Biochemist: The target is the flavin reductase like domain-containing protein from an Acidobacteriota bacterium.

Target sequence: MLPLLEEKKHFGISVLRAGQEAISEYFAKGEQSTEAEERLSIRYRWTPSGILVLENTLLHLSCKVIESHIAGDQTIFVGEVEDAEIHEGEPLLYFRGKYRRIARHS

Starting minibinder: KVTVILTQFEGGFDLEVYAEKDDDEKLKRLVKALKSIADALEELADEEDDDEAVQIAVAVSYEDDDDDDKPVILAAQFARLKALIKKAQ

In silico complex, binder last:
Amino acid sequence: MLPLLEEKKHFGISVLRAGQEAISEYFAKGEQSTEAEERLSIRYRWTPSGILVLENTLLHLSCKVIESHIAGDQTIFVGEVEDAEIHEGEPLLYFRGKYRRIARHS
Amino acid sequence: KVTVILTQFEGGFDLEVYAEKDDDEKLKRLVKALKSIADALEELADEEDDDEAVQIAVAVSYEDDDDDDKPVILAAQFARLKALIKKAQ
Repeated sequence: MLPLLEEKKHFGISVLRAGQEAISEYFAKGEQSTEAEERLSIRYRWTPSGILVLENTLLHLSCKVIESHIAGDQTIFVGEVEDAEIHEGEPLLYFRGKYRRIARHS
Repeated sequence: KVTVILTQFEGGFDLEVYAEKDDDEKLKRLVKALKSIADALEELADEEDDDEAVQIAVAVSYEDDDDDDKPVILAAQFARLKALIKKAQ
């Protein structure tokens, strides 16, 4: 059974907050462990659409997969947003290999 | 209706968000928030006079369809956030 059309039914995108650099690095390394997640206070919650997402992020999009494509070495997901969580705060930025914040200038 | 195109590639993600005629107040707030972020990213990149885009740090999650009750969170890396508000008819 090669084609698993329902292999990925939903996905979530969570925008990290300024200050969550350690969490960003944890997921970038890919060496996940329950102990590390407890130390970083990484907690998850279920969305009404049935995906598991990080808590305490700046912004979350819950999406239903409409279609997905493998195009060479890229994978493309097209999703319809079914729910969102929007909080106050600043996003965690990354530029030229460094974490950045939205600067305030007066 | 809000549509997301998430392109996963070797160095990260491209995130495109398109909004079409949407009366849902939560989705309206979402689009407004994302547009505010996108505008700030463009201003920061312009100040640096650099071709490299400013990225947001994201975590992308999905459920694997196996019998484990464990979700899979693909380590999000960084996403280029693209144009949002679109398409009056």

Structural biologist: All the structures and outcomes here are computed predictions, not experimental measurements.

Biochemist: Does E47Q/E63D/D65E/F78V improve the binder's affinity?

Structural biologist: No, predicted affinity is steady, so the parent stays. Binder positions 47, 63 and 65 make little contact before or after. In the fourth strand, Phe78 lies against target Tyr94 and Tyr99, while the smaller valine reaches only Tyr94.

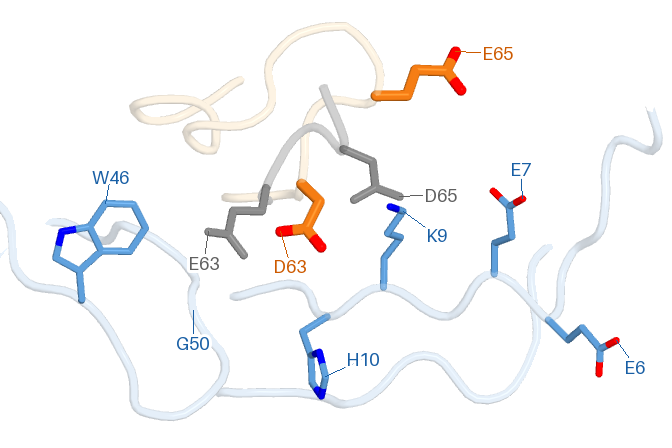
E63D and D65E near target Glu6, Lys9 and His10, with old side chains gray, new ones orange and target residues blue. In every panel, a dashed line is a polar contact in that particular model; the discussion ignores those that don't recur across predictions.

Biochemist: How does F9E/V54A/Q55E/A57P alter the interaction?

Structural biologist: The predicted interaction is essentially unaltered. In the binder's third strand, Pro57 adds contacts with target Leu93, Tyr94 and Tyr99 but, lacking an amide hydrogen, loses the backbone hydrogen bond to Leu92. Ala54 lets go of target Leu93, and Glu9 only grazes target Gln74. Gains and losses may cancel.

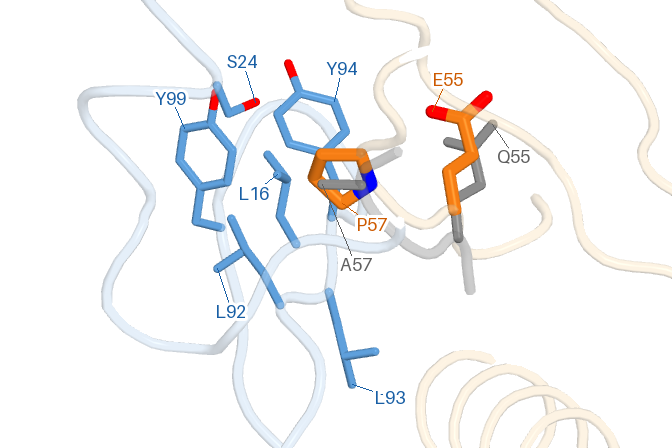
A57P and Q55E with target Leu16, Leu92, Leu93, Tyr94 and Tyr99.

Biochemist: How does E48I/Q77K fare against the parent?

Structural biologist: About equally in the model. On the binder's first helix, Ile48 keeps glutamate's contact with target Phe95 but gives up its salt bridge to Arg96, which therefore seems dispensable. Neither residue at binder position 77 engages the target.

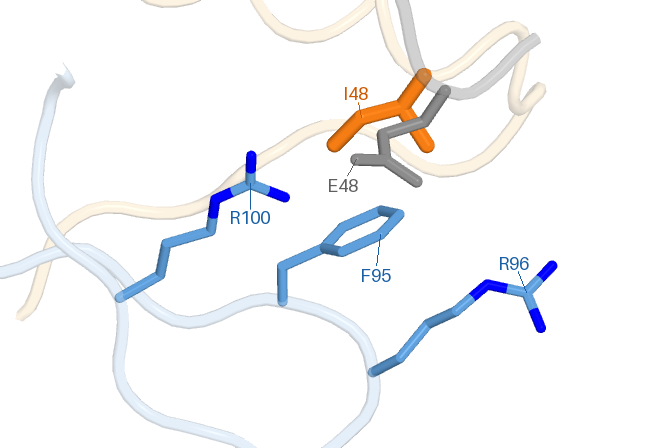
E48I beside target Phe95, Arg96 and Arg100.

Biochemist: Does I73K/L74F raise affinity?

Structural biologist: Yes, predicted affinity improves, and this design becomes the parent. Binder Ile73 rests on target Phe27 and Tyr44, with Leu74 uninvolved. Afterward the roles swap: Lys73 has no lasting contact, while Phe74 meets target Phe27, Tyr44, Leu52, Val53 and Leu54. The ring probably covers this hydrophobic patch more fully, though the substitutions are not tested separately.

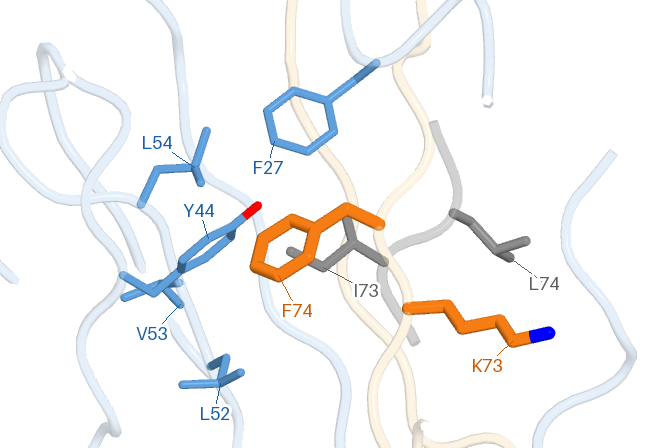
L74F and I73K with target Phe27, Tyr44, Leu52, Val53 and Leu54.

Biochemist: What does L30V/A40L/D50E/A76I do to the interaction?

Structural biologist: It is predicted to enhance it, giving a new parent. In the binder's first helix, Val30 keeps target Ala84 and Ile86, trading Leu61 and Val81 for Glu85, and Leu40 stays on target Ile102. Glu50 preserves the salt bridge to target Arg96. In the fourth strand, Ile76 holds target Phe27 and exchanges Ala28 for Ser24. Better nonpolar fit is plausible, but no single substitution can take the credit.

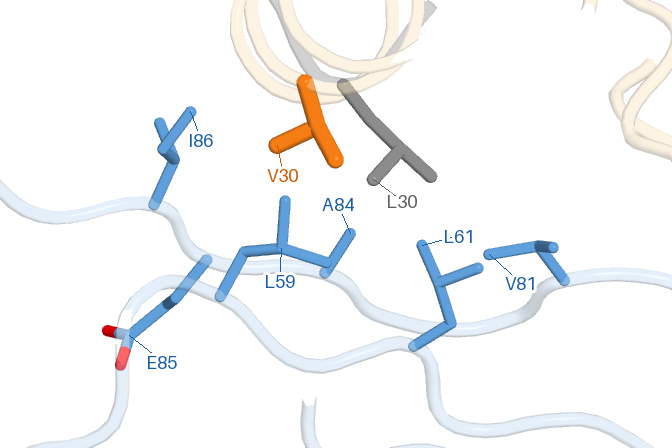
L30V among target Leu61, Val81, Ala84, Glu85 and Ile86.

Biochemist: How does T3R/A59L compare with that parent?

Structural biologist: About equally in the prediction, so it is not kept. Binder Arg3 reaches target Glu80, and Leu59 adds target Phe27 and Leu54 while retaining its backbone bond to Ser14. Lost helix contacts with target Leu61 and Leu93 may offset these gains.

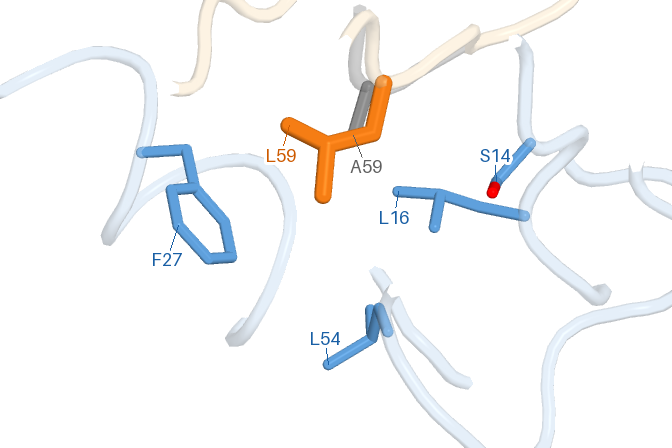
A59L with target Ser14, Leu16, Phe27 and Leu54.

Biochemist: Is affinity higher with D65R/F78L?

Structural biologist: No, computed affinity holds steady. Binder loop residue Asp65 pairs with target Lys9 but sits near the like-charged Glu6; arginine pairs with Glu6 instead. Binder Leu78 keeps target Tyr94 and loses Tyr99, as valine does.

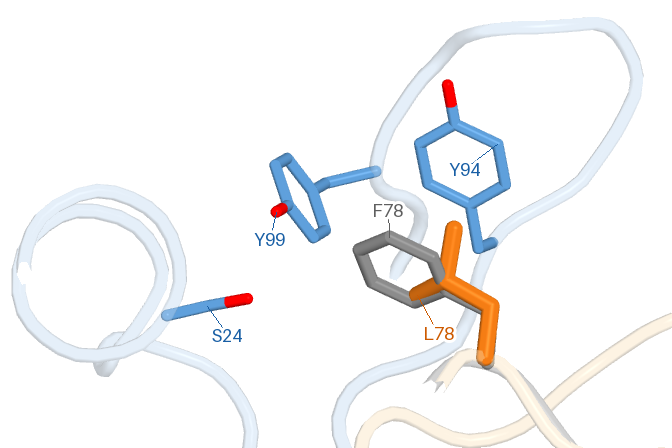
F78L with target Ser24, Tyr94 and Tyr99.

Biochemist: How does V72S/F78M change the interaction?

Structural biologist: The predicted interaction is greatly diminished. In the binder's fourth strand, Val72 nestles against target Trp46, Ile51 and Leu52. Serine retains only Leu52, hydrogen-bonding to its backbone, and binder Met78 loses target Tyr99. Since other designs tolerate losing Tyr99, I suspect the missing hydrophobic contact at 72.

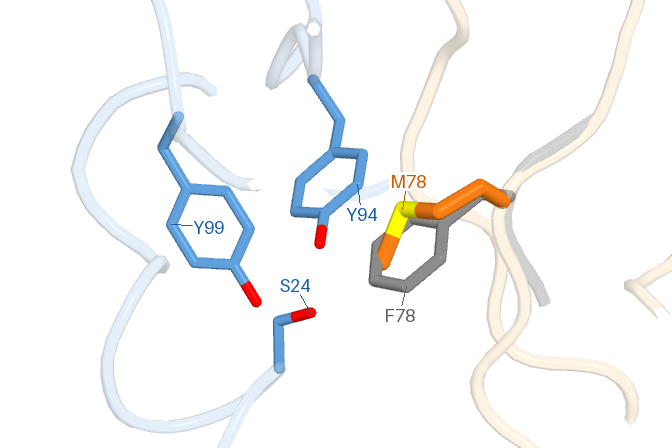
F78M with target Ser24, Tyr94 and Tyr99.

Biochemist: How does L6F/V17E fare?

Structural biologist: Far worse in the model. In the binder's first strand, Phe6 keeps target Phe77 but exchanges Phe11 for Leu2 and Ile13. In the second, Val17 grazes target Leu61, while glutamate makes no stable contact. Crowding by the ring or a charge in nonpolar surroundings could be responsible; the contacts don't settle it.

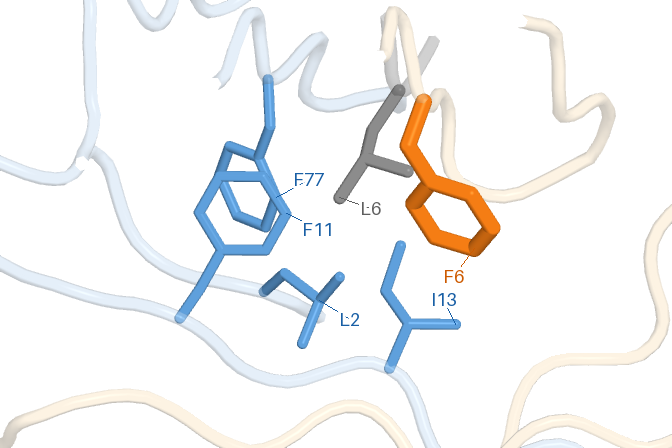
L6F with target Leu2, Phe11, Ile13 and Phe77.

Biochemist: Does I56V/A57P/V72R/F78L improve affinity?

Structural biologist: No, predicted affinity drops. Binder Val56 only brushes target Val15, which isoleucine packs against, and Pro57 again forfeits the bond to target Leu92. Arg72 loses target Trp46 and Ile51, and Leu78 loses Tyr99. A57P and F78L each appear in a neutral design, which points toward 56 or 72.

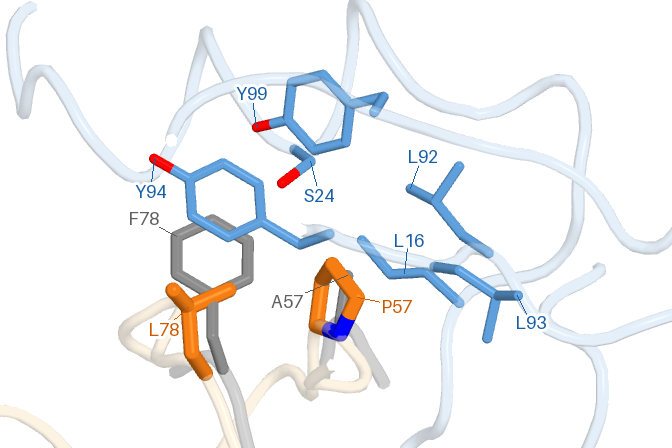
A57P and F78L with target Leu16, Leu92, Tyr94 and Tyr99.

Biochemist: What effect does Q8H/A33W have on the interaction?

Structural biologist: It leaves the modelled interaction much the same. Binder His8 keeps the strand pairing with target Thr75 but loses glutamine's contact with Met1 and hydrogen bond to Leu2. On the helix, Trp33 spreads over target Leu58, Leu59 and Ile86, where alanine scarcely reaches Ile86, perhaps compensating.

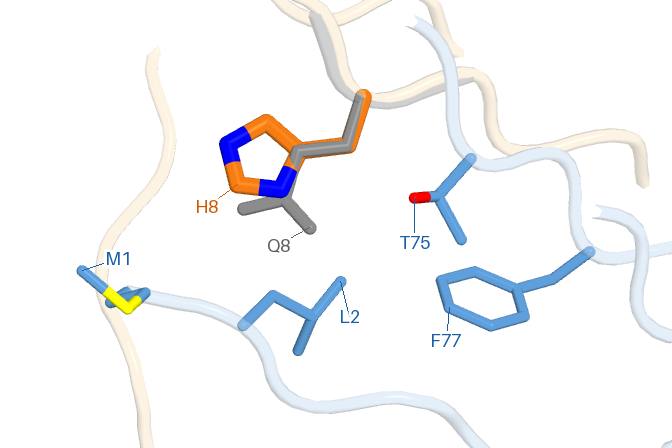
Q8H with target Met1, Leu2, Thr75 and Phe77.

Biochemist: How does A53V/V54I measure up?

Structural biologist: It is predicted to do about equally well. These binder loop residues grow without finding new partners: 53 still skims target Tyr94 and Phe95, and 54 still lies on Leu93 and Phe95.

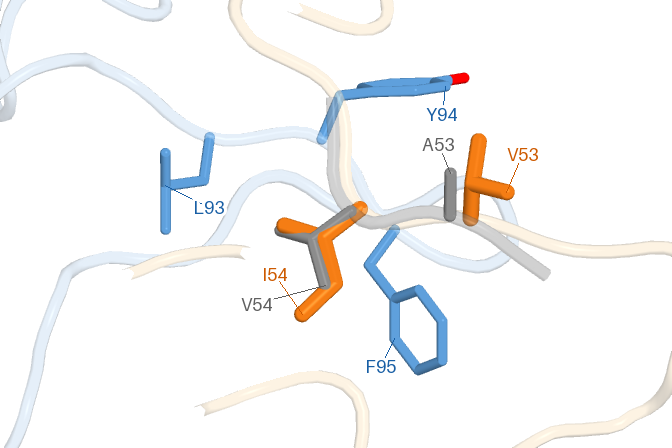
V54I and A53V with target Leu93, Tyr94 and Phe95.

Biochemist: Does F9H/E10Q/E52F/S61N increase affinity?

Structural biologist: No, predicted affinity drops sharply. Binder Ser61, in the third strand, hydrogen-bonds to the backbone of target Gly12 and Leu52; asparagine loses these bonds and turns to Gly50 and Ile51. Phe52 swaps a salt bridge with target Arg96 for contact with Phe95, while binder positions 9 and 10 keep their partners. Disrupted strand pairing is a likely cause, though S61N is not isolated.

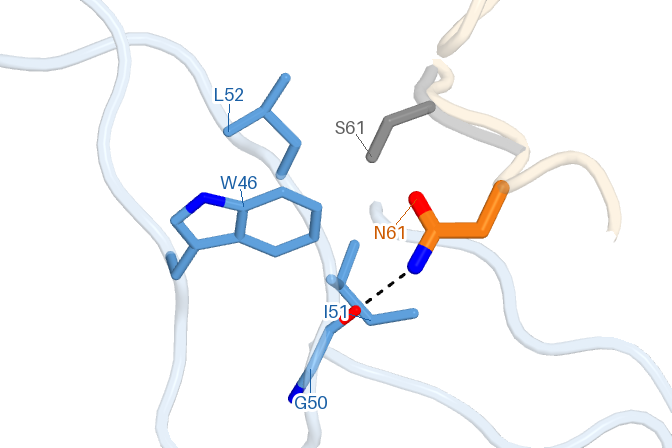
S61N with target Trp46, Gly50, Ile51 and Leu52, the old binder overlaid on the new pose.

Biochemist: How does Q55M/F78D affect the interaction?

Structural biologist: It is greatly weakened in the prediction. Binder Met55 keeps the backbone bond to target Tyr94 but no longer packs against it. Asp78 loses target Tyr99 and sets a charge beside Tyr94, where shedding water is probably costly.

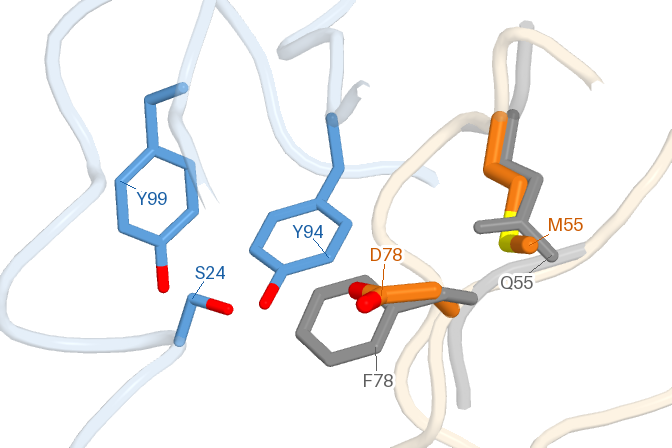
Q55M and F78D with target Ser24, Tyr94 and Tyr99.

Biochemist: How does Y62V/F78P compare with the parent?

Structural biologist: It fares worse in the model. Binder Tyr62 covers target Leu2, Pro3 and Leu5, whereas valine keeps only Leu5. Pro78 loses target Tyr99 and may distort the binder's strand. Either could contribute.

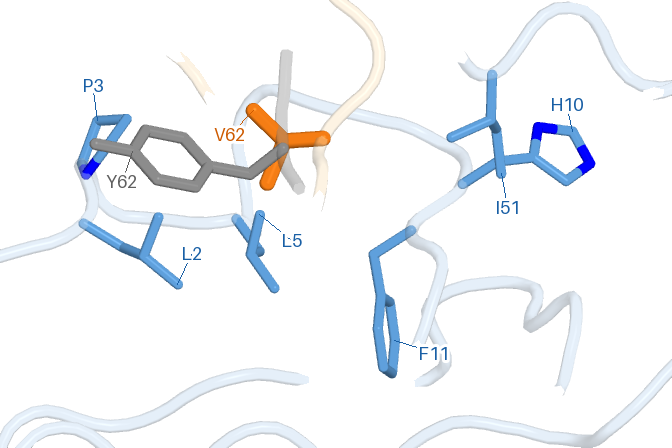
Y62V with target Leu2, Pro3, Leu5 and Phe11.

Biochemist: Does E43S/F78Q help affinity?

Structural biologist: No, predicted affinity falls steeply. Binder helix position 43 has no consistent contact either way, which casts suspicion on Gln78. It retains only target Tyr94, as the tolerated valine and leucine do, so polarity may matter more than the lost Tyr99 contact.

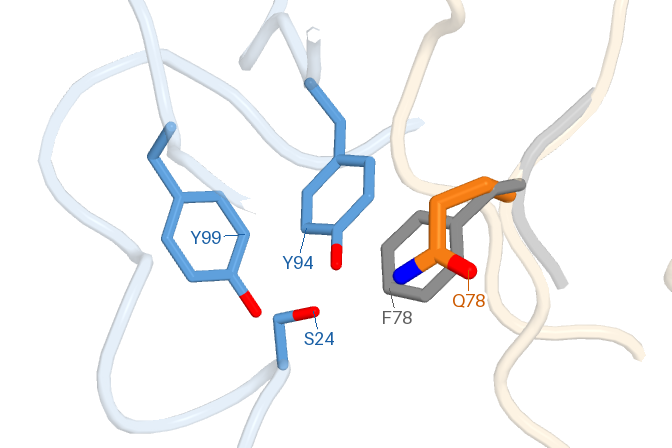
F78Q with target Ser24, Tyr94 and Tyr99.

Biochemist: How does F13L/L15F/E47S/V54L alter the interaction?

Structural biologist: The computed interaction barely changes. In the binder's second strand, Leu13 loses target Leu2, while Phe15 keeps Ile13 and adds Leu61. Ser47 drops a faint contact with target His105, and Leu54 stays on target Leu93 and Phe95. These nonpolar exchanges seem to balance.

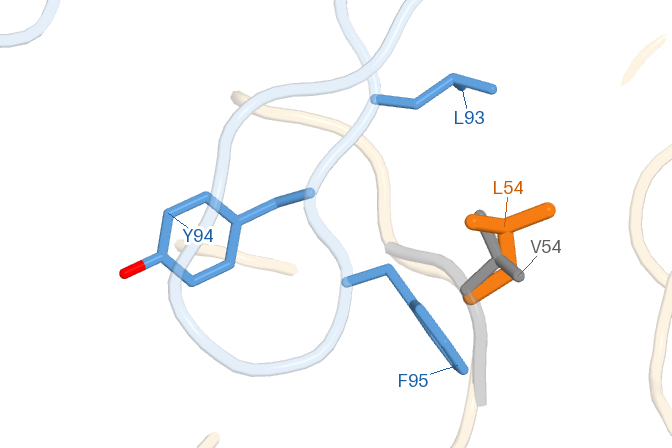
V54L with target Leu93, Tyr94 and Phe95.

Biochemist: How does Q55E/I56V/A57P/Y62V fare?

Structural biologist: Far worse in the prediction. Along the binder's third strand, Glu55 stops packing against target Tyr94, Val56 loosens from Val15, Pro57 loses the Leu92 bond, and Val62 leaves Leu2 and Pro3. Q55E and A57P appear together in a neutral design on the starting binder, so shrinking 56 and 62 is the likelier problem.

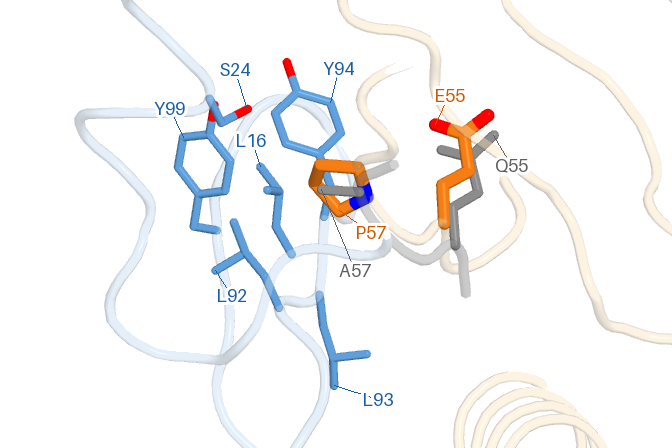
A57P and Q55E with target Leu16, Leu92, Leu93, Tyr94 and Tyr99.

Biochemist: Which design is best overall?

Structural biologist: The one carrying I73K/L74F and L30V/A40L/D50E/A76I. It is predicted to be far better than the start, with a confidently modelled interface.

Final sequence: KVTVILTQFEGGFDLEVYAEKDDDEKLKRVVKALKSIADLLEELADEEDEDEAVQIAVAVSYEDDDDDDKPVKFAIQFARLKALIKKAQ

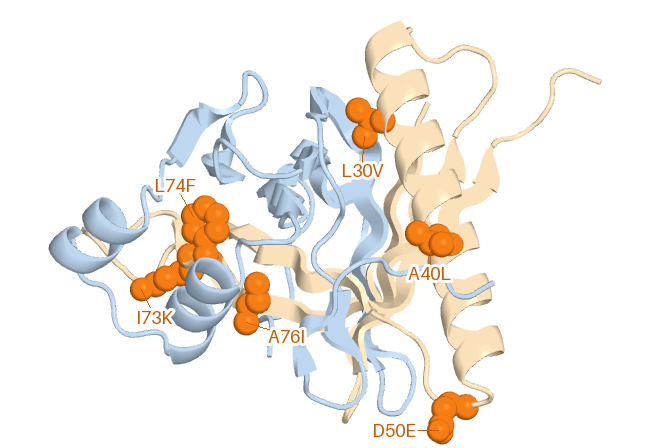
The final complex, with the target pale blue, the binder pale orange and side chains that differ from the start as orange spheres.

Biochemist: What does this target want from a binder?

Structural biologist: The predictions favor backbone strand pairing surrounded by hydrophobic packing. Binder residues 2, 4, 6 and 8 pair with the target strand from Thr75 to Val81, while 55, 57, 59 and 61 bond to target Tyr94, Leu92, Leu16, Ser14 and Gly12. Small serine suits 61.

In the binder's fourth strand, they favor phenylalanine at 74 against target Phe27 and Tyr44, valine at 72 by Trp46, isoleucine at 76 by Phe27, and phenylalanine or leucine at 78 by Tyr94. Binder Ile56 and Tyr62 look worth keeping, as do nonpolar helix residues at 30, 34, 37, 40 and 41. Position 54 accepts several aliphatic side chains.

They disfavor polar residues at 72 or 78, smaller ones at 56 or 62, asparagine at 61, and L6F combined with V17E, although each warning comes from designs with several substitutions. Extra contacts or rearranged peripheral salt bridges do not reliably improve predicted affinity.